# Designing a nanobody against an arginine-rich face of holo-ACP synthase

This site asks a binder to handle charge and grease together. On holo-[acyl-carrier-protein] synthase from Alphaproteobacteria, a largely helical surface carries arginines beside leucines and aromatic rings, with acidic residues nearby. Covering the nonpolar parts means displacing water from the charged ones, which then need other partners.

Target sequence: MIIGIGTDMTVTARIEASCQRLGNRFLDRIFTSAEQSESITRGSRRMDFLASRFAAKEAVWKAINADRQAVIALNEIEILPDPSGAPKVTLYGSALNVARAKGLKNWQIDISLSDESGLALAFVVFSAP

Starting nanobody (VHH): EVQLQASGGGLVQPGGSLRLSCAASGITFSIHEMSWYRQAPGKQREVVATILSTGVTIYQDSVEGRFTISRDMAKNTVYLQMNSLKPEDTAVYFCNAEVNSLRLINYWGQGTQVTVSS

A model of the two together, with the target as the first chain:
């Protein structure tokens, strides 16, 4: 059963500008240390990676928090590649608690990411049996 | 005709408080974020606080714990509560709205002067 869906688009230049203006304060408030470390391995594609994860976090936030009742930090929503390279969502803290409350024991988050020409797109399905 | 109306500046003693407000009107795209910037004489304009559409807030290190950014979604208004003000907080304060468009359009309010002096 689908409980919620979320989509978001983020222009890479927005993330670049945020990093210039806010520095590590932006990175630490939005991205986990693991995401930041992974972004460094992407070299010239670092900002594309961060924009992709920002869009993903926004999409997850919308999918699990459709009634907008919960306070969720974006660094509590982590998106990293699994061993196959596919994006895998891990929830922590308040984000995890929201998913458990709405999705019971067996909730699931599925995500698809796409990017083209400095635009990142994310689709999220939040579901339970 | 996008307009950002900033107000609430003034003269206060060190340790005092001020509350700035900025109302946005005429925006036809969704707002990504709203921010407060400040510019002291002879210095570059710097970001002080940002609030994202999700409610996430980000502060400059020198103001964290003393300043609070908040918003009223119904009024498209952002606030900056400034507590424990110091002489180094003296500046012209500007509000900014970044709209959700492919071109990343930013709108700026007129500045409001904040002066902290003993």
């Amino acid at each position: 059963m689908i409980i919620g869906i979320g989509t978001d688009m983020t222009v890479t230049a927005r993330i670049e500008a945020s990093c210039q203006r806010l520095g590590n304060r932006f990175l630490d408030r939005i991205f986990t240390s693991a995401e930041q470390s992974e972004s460094i391995t992407r070299g010239s594609r670092r900002m594309d990676f961060l924009a992709s994860r920002f869009a993903a976090k926004e999409a997850v936030w919308k999918a699990i928090n459709a009634d907008r009742q919960a306070v969720i930090a974006l660094n509590e929503i982590e998106i990293l590649p699994d061993p196959s390279g596919a994006p895998k969502v891990t929830l922590y803290g308040s984000a995890l608690n929201v998913a458990r409350a709405k999705g019971l024991k067996n909730w699931q988050i599925d995500i698809s990411l796409s990017d083209e020409s400095g635009l990142a797109l994310a689709f999220v399905v939040f579901s339970a049996p | 005709e996008v307009q950002l109306q900033a107000s609430g500046g003034g003269l206060v003693q060190p340790g005092g408080s001020l509350r700035l407000s900025c109302a946005a009107s005429g925006i036809t795209f969704s707002i990504h974020e709203m921010s407060w910037y400040r510019q002291a004489p002879g210095k570059q304009r710097e970001v002080v606080a940002t609030i994202l559409s999700t409610g996430v807030t980000i502060y400059q290190d020198s103001v964290e714990g003393r300043f609070t950014i908040s918003r009223d979604m119904a009024k498209n208004t952002v606030y900056l509560q400034m507590n424990s003000l110091k002489p180094e907080d003296t500046a012209v304060y500007f509000c900014n709205a970044e709209v959700n468009s492919l071109r990343l359009i930013n709108y700026w309010g007129q500045g409001t002067q904040v002066t902290v002096s003993s």

Numbering is sequential along each chain and follows no antibody scheme. All structures and binding effects here are model predictions, and experiments might show otherwise.

At the start, the binder's CDR2 lays Leu52, Thr54 and Val56 against target Phe54, Trp61 and Leu74, respectively, while binder Ile58 nestles among target Leu22, Arg25, Phe26 and Arg29. CDR1 and CDR3 converge on target Arg14, and the framework reaches target Arg21, Leu22 and Arg25.

## 1. Glu33Ser

Predicted affinity for the target after Glu33Ser in CDR1: improved. The glutamate forms salt bridges with target Arg14 and Arg21, whereas serine makes no lasting contact. Elsewhere, binder His32 now meets target Phe54, and binder Val99 and Ser101 gain backbone hydrogen bonds to target Arg14, although binder Leu104 leaves target Val11.

The smaller side chain may let the neighboring loops settle in a way that outweighs the lost salt bridges. This variant becomes the running best.

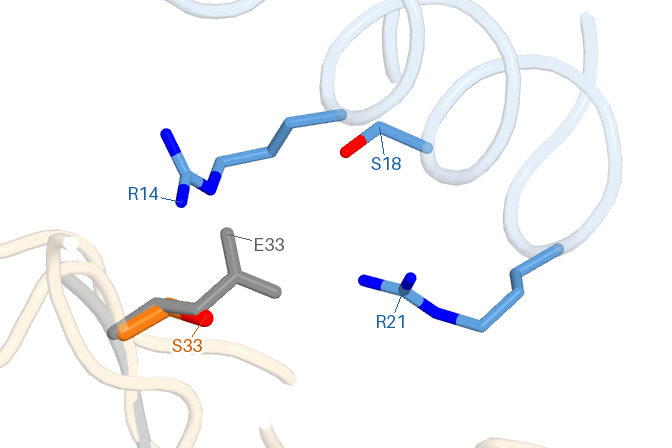
Glu33Ser, with the old side chain in gray, the new one in orange, and target Arg14, Ser18 and Arg21 in blue. Dashes in these pictures mark polar contacts in a single prediction; some don't hold up in repeat predictions, and the text doesn't count them.

## 2. His32Asp

Swap in His32Asp and the nanobody ends up a weaker predicted binder. In CDR1, histidine rests against target Arg14 and Phe54. Aspartate stays on the arginine and adds a salt bridge, but gives up the phenylalanine. Binder Val99 and Ser101 also lose their backbone bonds to target Arg14, while binder Leu102 picks up target Met9.

In this setting, the new ion pair apparently does not repay those losses. His32 stays.

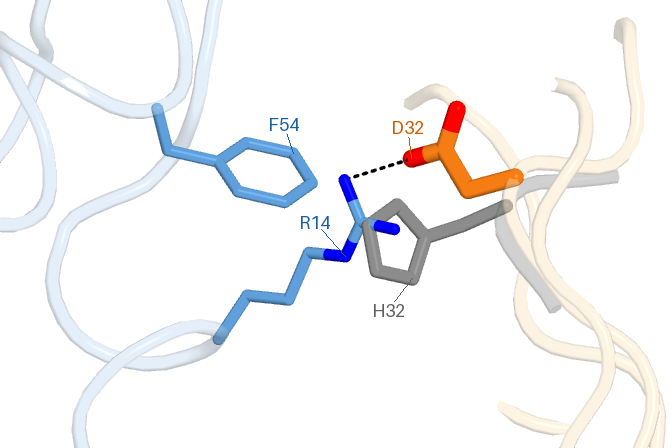
His32Asp beside target Arg14 and Phe54.

## 3. His32Ala

The binding outlook for His32Ala is likely negative, by a large margin. The variant has no reliably modelled placement on the target, so its contacts cannot be read. A plausible explanation is that a methyl group neither matches histidine's reach to target Arg14 and Phe54 nor offers a charge in exchange. The swap is dropped.

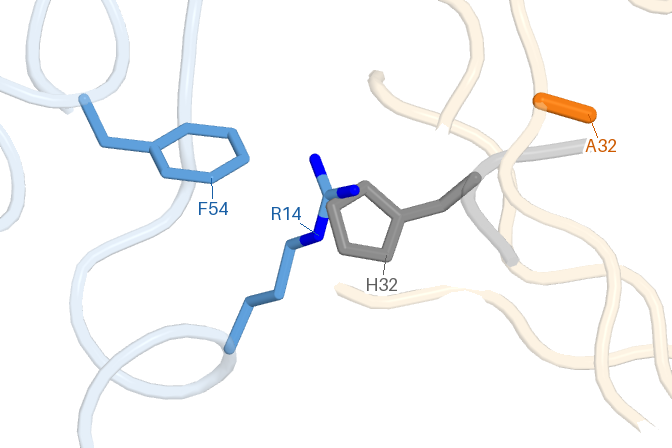
His32Ala with target Arg14 and Phe54.

## 4. Asn100Lys

With Asn100Lys in CDR3, predicted binding improves. Asparagine only grazes target Arg14. The longer lysine forms a salt bridge with target Asp8 and a hydrogen bond to the backbone of target Met9.

These partners on a target strand suit an ammonium group, and seem to outweigh the nearby positive charge of target Lys62. Lys100 joins Ser33 in the running best.

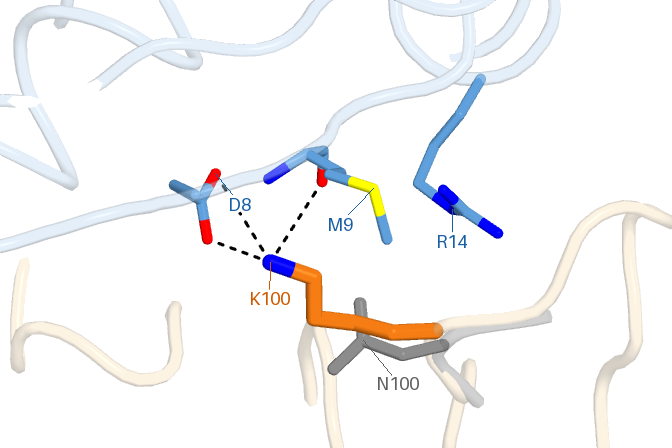
Asn100Lys with target Asp8, Met9 and Arg14.

## 5. Ser53Ile, Leu102Lys and Leu104Gln

Versus the running best, the variant with Ser53Ile, Leu102Lys and Leu104Gln is probably a much weaker binder. In CDR3, Leu102 lies against target Leu119, and its lysine replacement merely brushes target Val11. Binder Gln104 keeps leucine's contacts with target Ala13 and Arg14, and position 53 in CDR2 remains marginal. Binder Lys100 gains a salt bridge with target Glu58.

Making both leucines polar may sacrifice hydrophobic burial, but the effects cannot be separated. None of the swaps is kept.

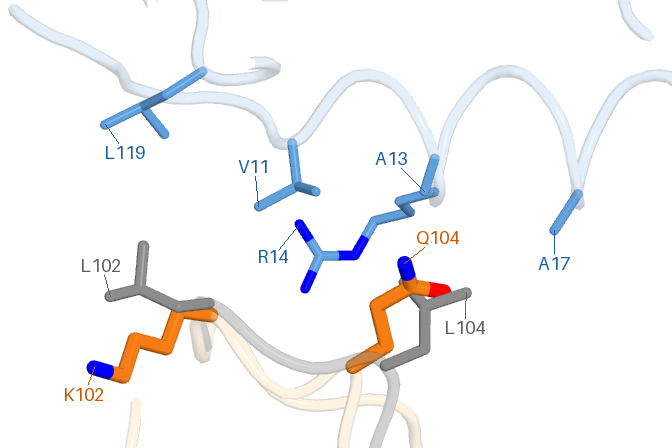
Leu102Lys and Leu104Gln with target Val11, Ala13, Arg14, Ala17 and Leu119.

## 6. His32Asp alongside Lys100

In the modelled complex, His32Asp is an affinity-reducing change with Lys100 present. Aspartate again trades contact with target Phe54 for a salt bridge with target Arg14, and the backbone bonds from binder Val99 and Ser101 again disappear. Binder Lys100 now sits near the like charge of target Arg14 instead of target Lys62.

The repeat suggests that Lys100 does not suffice to make this trade worthwhile. The running best keeps histidine.

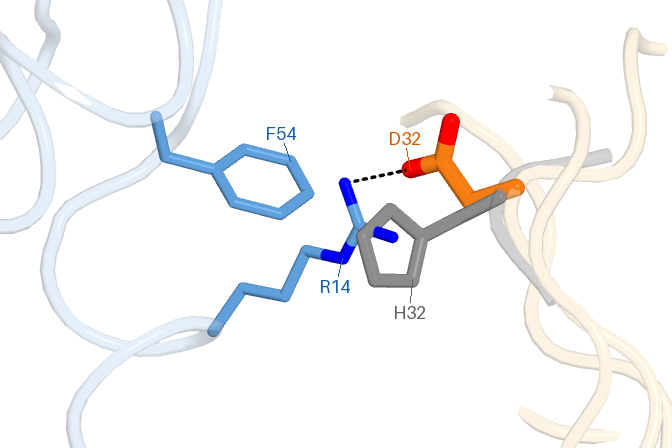
His32Asp in the Lys100 background, with target Arg14 and Phe54.

## 7. His32Phe, Val56Leu and Tyr59Phe

Expected affinity after His32Phe, Val56Leu and Tyr59Phe: sharply reduced. Beforehand, binder His32 touches target Arg14 and Phe54, while in CDR2 Val56 touches target Leu74 and Tyr59 makes a backbone hydrogen bond to target Arg25.

No dependable bound arrangement emerges for the variant. Extra bulk at binder positions 32 and 56 could spoil the fit, but there are no contacts to confirm this. The running best stands.

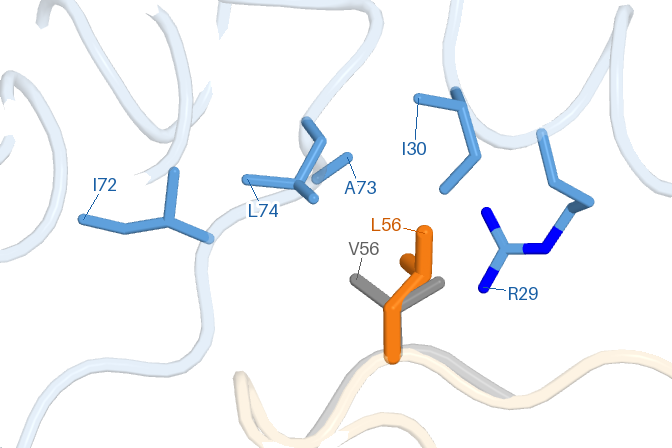
Val56Leu, laid onto the earlier design's pose, with target Arg29, Ile30, Ile72, Ala73 and Leu74.

## 8. Phe29Arg

Swap in Phe29Arg and the nanobody is predicted to bind much like the running best. Neither side chain at this CDR1 position holds a contact with the target, which probably explains why so large a chemical change matters so little. Phe29 is retained.

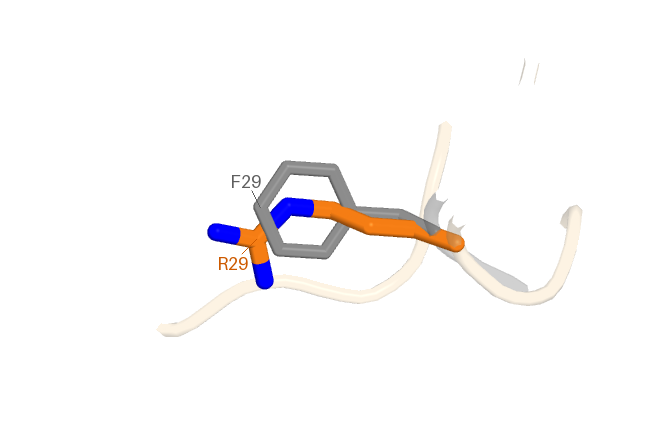
Phe29Arg, with no target residue close enough to draw.

## 9. Leu52Pro, Tyr59Phe and Leu102Phe

For Leu52Pro, Tyr59Phe and Leu102Phe together, the binding outlook is likely strongly negative. The original residues engage target Phe54, Arg25 and Leu119, respectively, but the variant cannot be positioned with any certainty.

Proline removes a backbone hydrogen-bond donor and could distort CDR2, while phenylalanine could crowd CDR3. Both explanations are conjecture, and all three swaps are discarded.

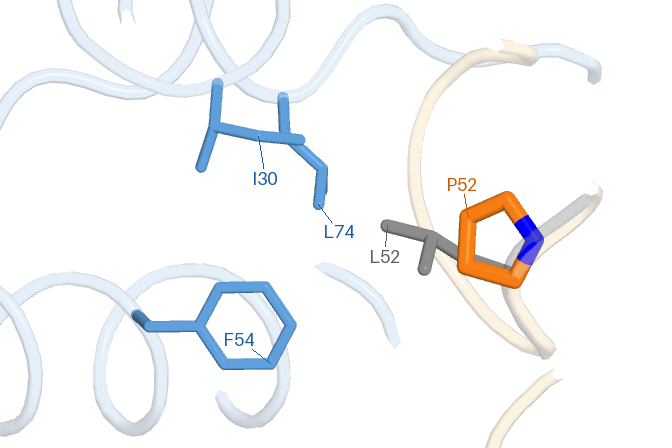
Leu52Pro, superimposed on the earlier design's pose, with target Ile30, Phe54 and Leu74.

## 10. Arg103Glu

With Arg103Glu, computed binding holds roughly steady. Both side chains at this CDR3 position only skim target Arg14. An acid might seem attractive near so many arginines, but this one forms no salt bridge, and reversing the charge appears insufficient by itself. Arg103 stays.

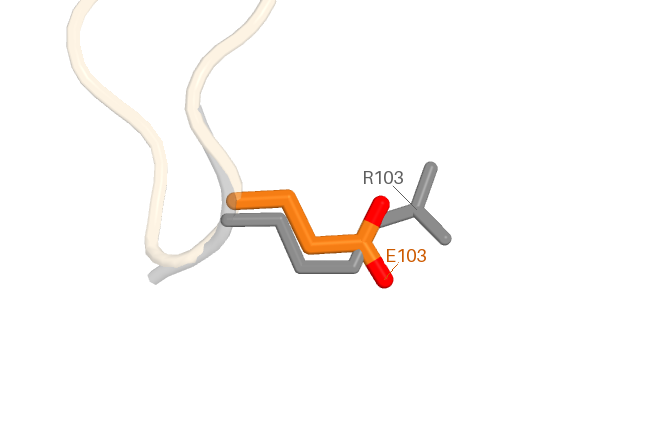
Arg103Glu, with no target residue within drawing range.

## 11. Val99Glu

Against the running best, the Val99Glu variant is probably by far the weaker binder. This CDR3 position loses its backbone hydrogen bond to target Arg14, and glutamate hardly reaches that residue. Binder Leu104 regains target Val11.

Losing a backbone bond through a side-chain swap suggests a shift in the loop, though the contacts do not fully explain the size of the drop. Val99 is kept.

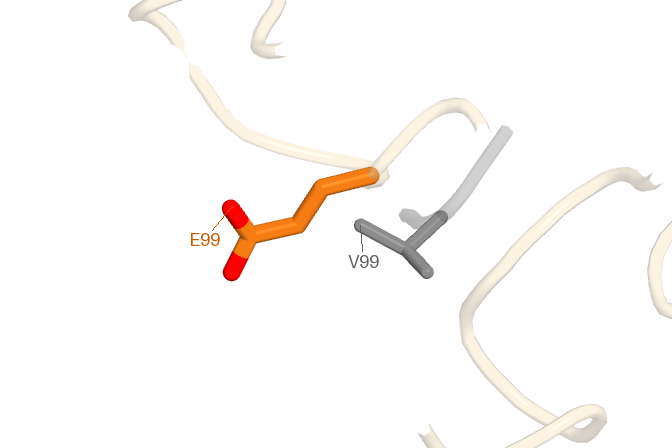
Val99Glu, with no target residue near enough to be shown.

## 12. His32Asp, Thr50Val and Asn106Glu

For the binder in complex with the target, combining His32Asp, Thr50Val and Asn106Glu is predicted to enhance affinity. In CDR3, Glu106 forms a salt bridge with target Arg21, where asparagine has no stable partner. Binder Asp32 leaves target Phe54 but holds target Arg14 through packing, a salt bridge and, this time, a backbone hydrogen bond. Position 50 in CDR2 remains at the fringe of target Leu22.

Binder Lys100 and Leu102 both settle against target Met9, and the lysine moves clear of target Lys62. Target Arg14 loses its packing with binder Glu98 and its backbone bond with binder Val99.

Since His32Asp alone is unfavorable, one or both companions probably make the difference. The new bridge to target Arg21 is a plausible contributor, but no variant isolates it. All three swaps enter the running best.

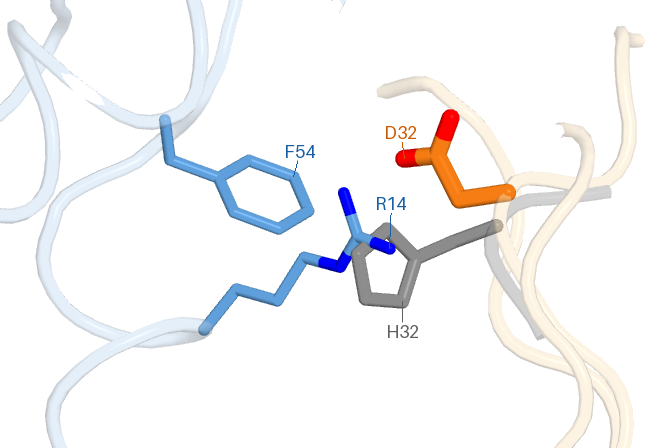
His32Asp within the triple swap, with target Arg14 and Phe54.

## 13. Glu98Gly

Modelled affinity after Glu98Gly: reduced. In the running best, this CDR3 glutamate bridges both target Arg14 and Arg21, and glycine reaches neither. No other contact changes, so the missing carboxylate is the simplest explanation, perhaps compounded by a more flexible loop. Glu98 remains.

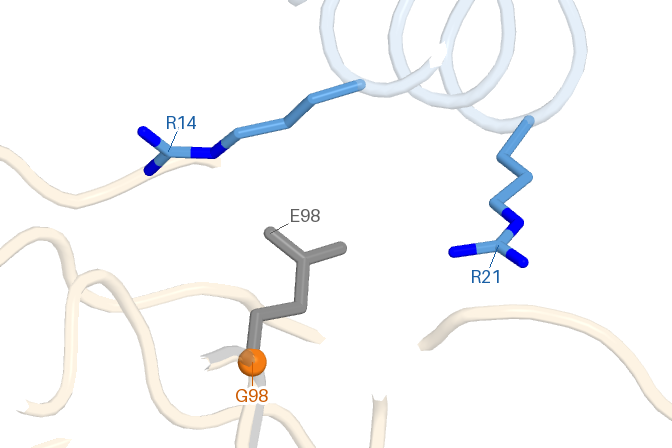
Glu98Gly with target Arg14 and Arg21.

## 14. Asp32Lys

Swap in Asp32Lys and the binder is expected to end up weaker. Lysine finds salt bridges with target Asp8 and Glu58 and a hydrogen bond to the backbone of target Met9. It keeps the packing and backbone bond with target Arg14, but now faces it with a like charge.

Meanwhile, binder Lys100 loses its bridge to target Asp8, and target Arg21 loses both its bridge with binder Glu98 and its packing with binder Tyr37. The two lysines seem to compete for the same acidic partner. Asp32 stays.

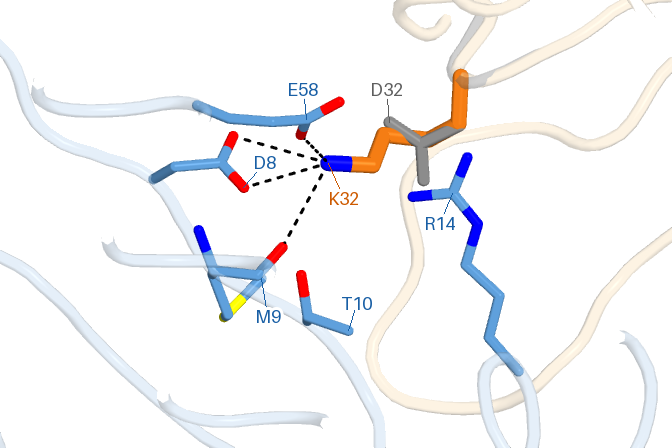
Asp32Lys with target Asp8, Met9, Thr10, Arg14 and Glu58.

## 15. Asp32Glu, Tyr59Phe and Lys100His

The binding outlook for Asp32Glu, Tyr59Phe and Lys100His is likely very negative. Binder Glu32 still bridges target Arg14, but loses the backbone bond and brings its charge near target Asp8 and Glu58. Binder His100 still touches target Met9, but lacks lysine's hydrogen bond there and its bridge to target Asp8. Binder Phe59 preserves the backbone bond to target Arg25, while binder Glu98 loses target Arg21.

The contacts point toward binder positions 32 and 100, without settling the share of either. The running best is unchanged.

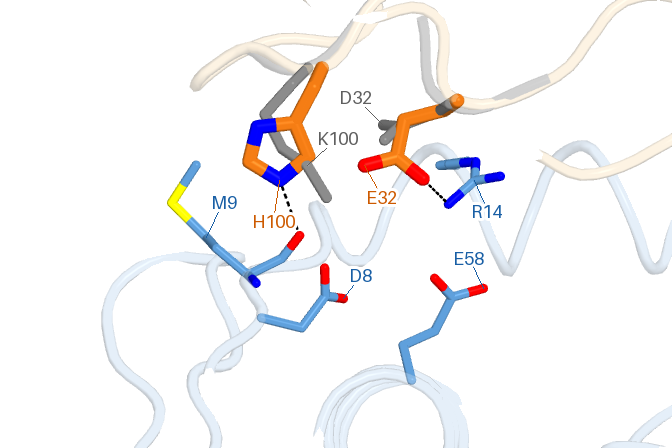
Asp32Glu and Lys100His with target Asp8, Met9, Arg14 and Glu58.

## What this target wants from a binder

The best design overall is variant 12, carrying His32Asp, Glu33Ser, Thr50Val, Asn100Lys and Asn106Glu. It is predicted to bind far better than the starting nanobody, and its interface is modelled with confidence.

Final sequence: EVQLQASGGGLVQPGGSLRLSCAASGITFSIDSMSWYRQAPGKQREVVAVILSTGVTIYQDSVEGRFTISRDMAKNTVYLQMNSLKPEDTAVYFCNAEVKSLRLIEYWGQGTQVTVSS

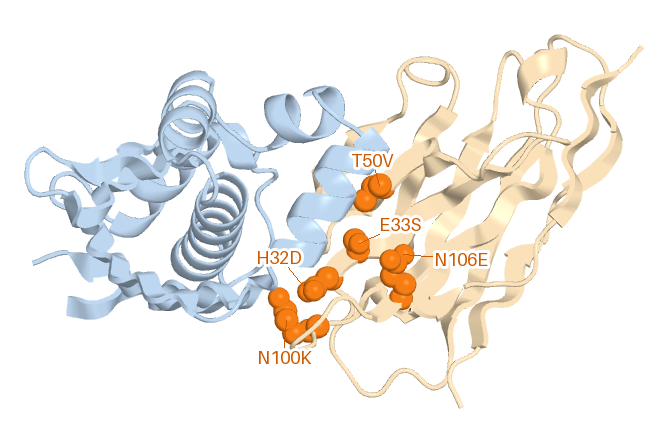
The final complex, with the target in pale blue, the binder in pale orange, and side chains that differ from the start as orange spheres.

The predictions favor precisely placed charges. Binder Asp32, Glu98 and Glu106 pair with target Arg14 and Arg21, while binder Lys100 reaches target Asp8. Position 32 depends on its setting: histidine is preferred until aspartate arrives with Val50 and Glu106. Next door at position 33, a small serine is favored over glutamate.

The favored design also retains nonpolar contacts from binder Val47, Leu52, Val56 and Ile58 around the target's helices, and from binder Leu102 and Leu104 in CDR3. Binder Thr57 and Tyr59 supply backbone hydrogen bonds, framework Tyr37 engages target Arg21, and framework Asp61 and Glu64 pair with target Arg25. None of these is swapped alone, so their roles rest mainly on modelled contacts.

The predictions argue against alanine or lysine at binder position 32, glycine at 98 and glutamate at 99. More tentatively, they disfavor proline at 52, polar replacements for the CDR3 leucines, and a longer acid at 32 combined with histidine at 100. Above all, they favor judging a new salt bridge by what happens to the contacts around it.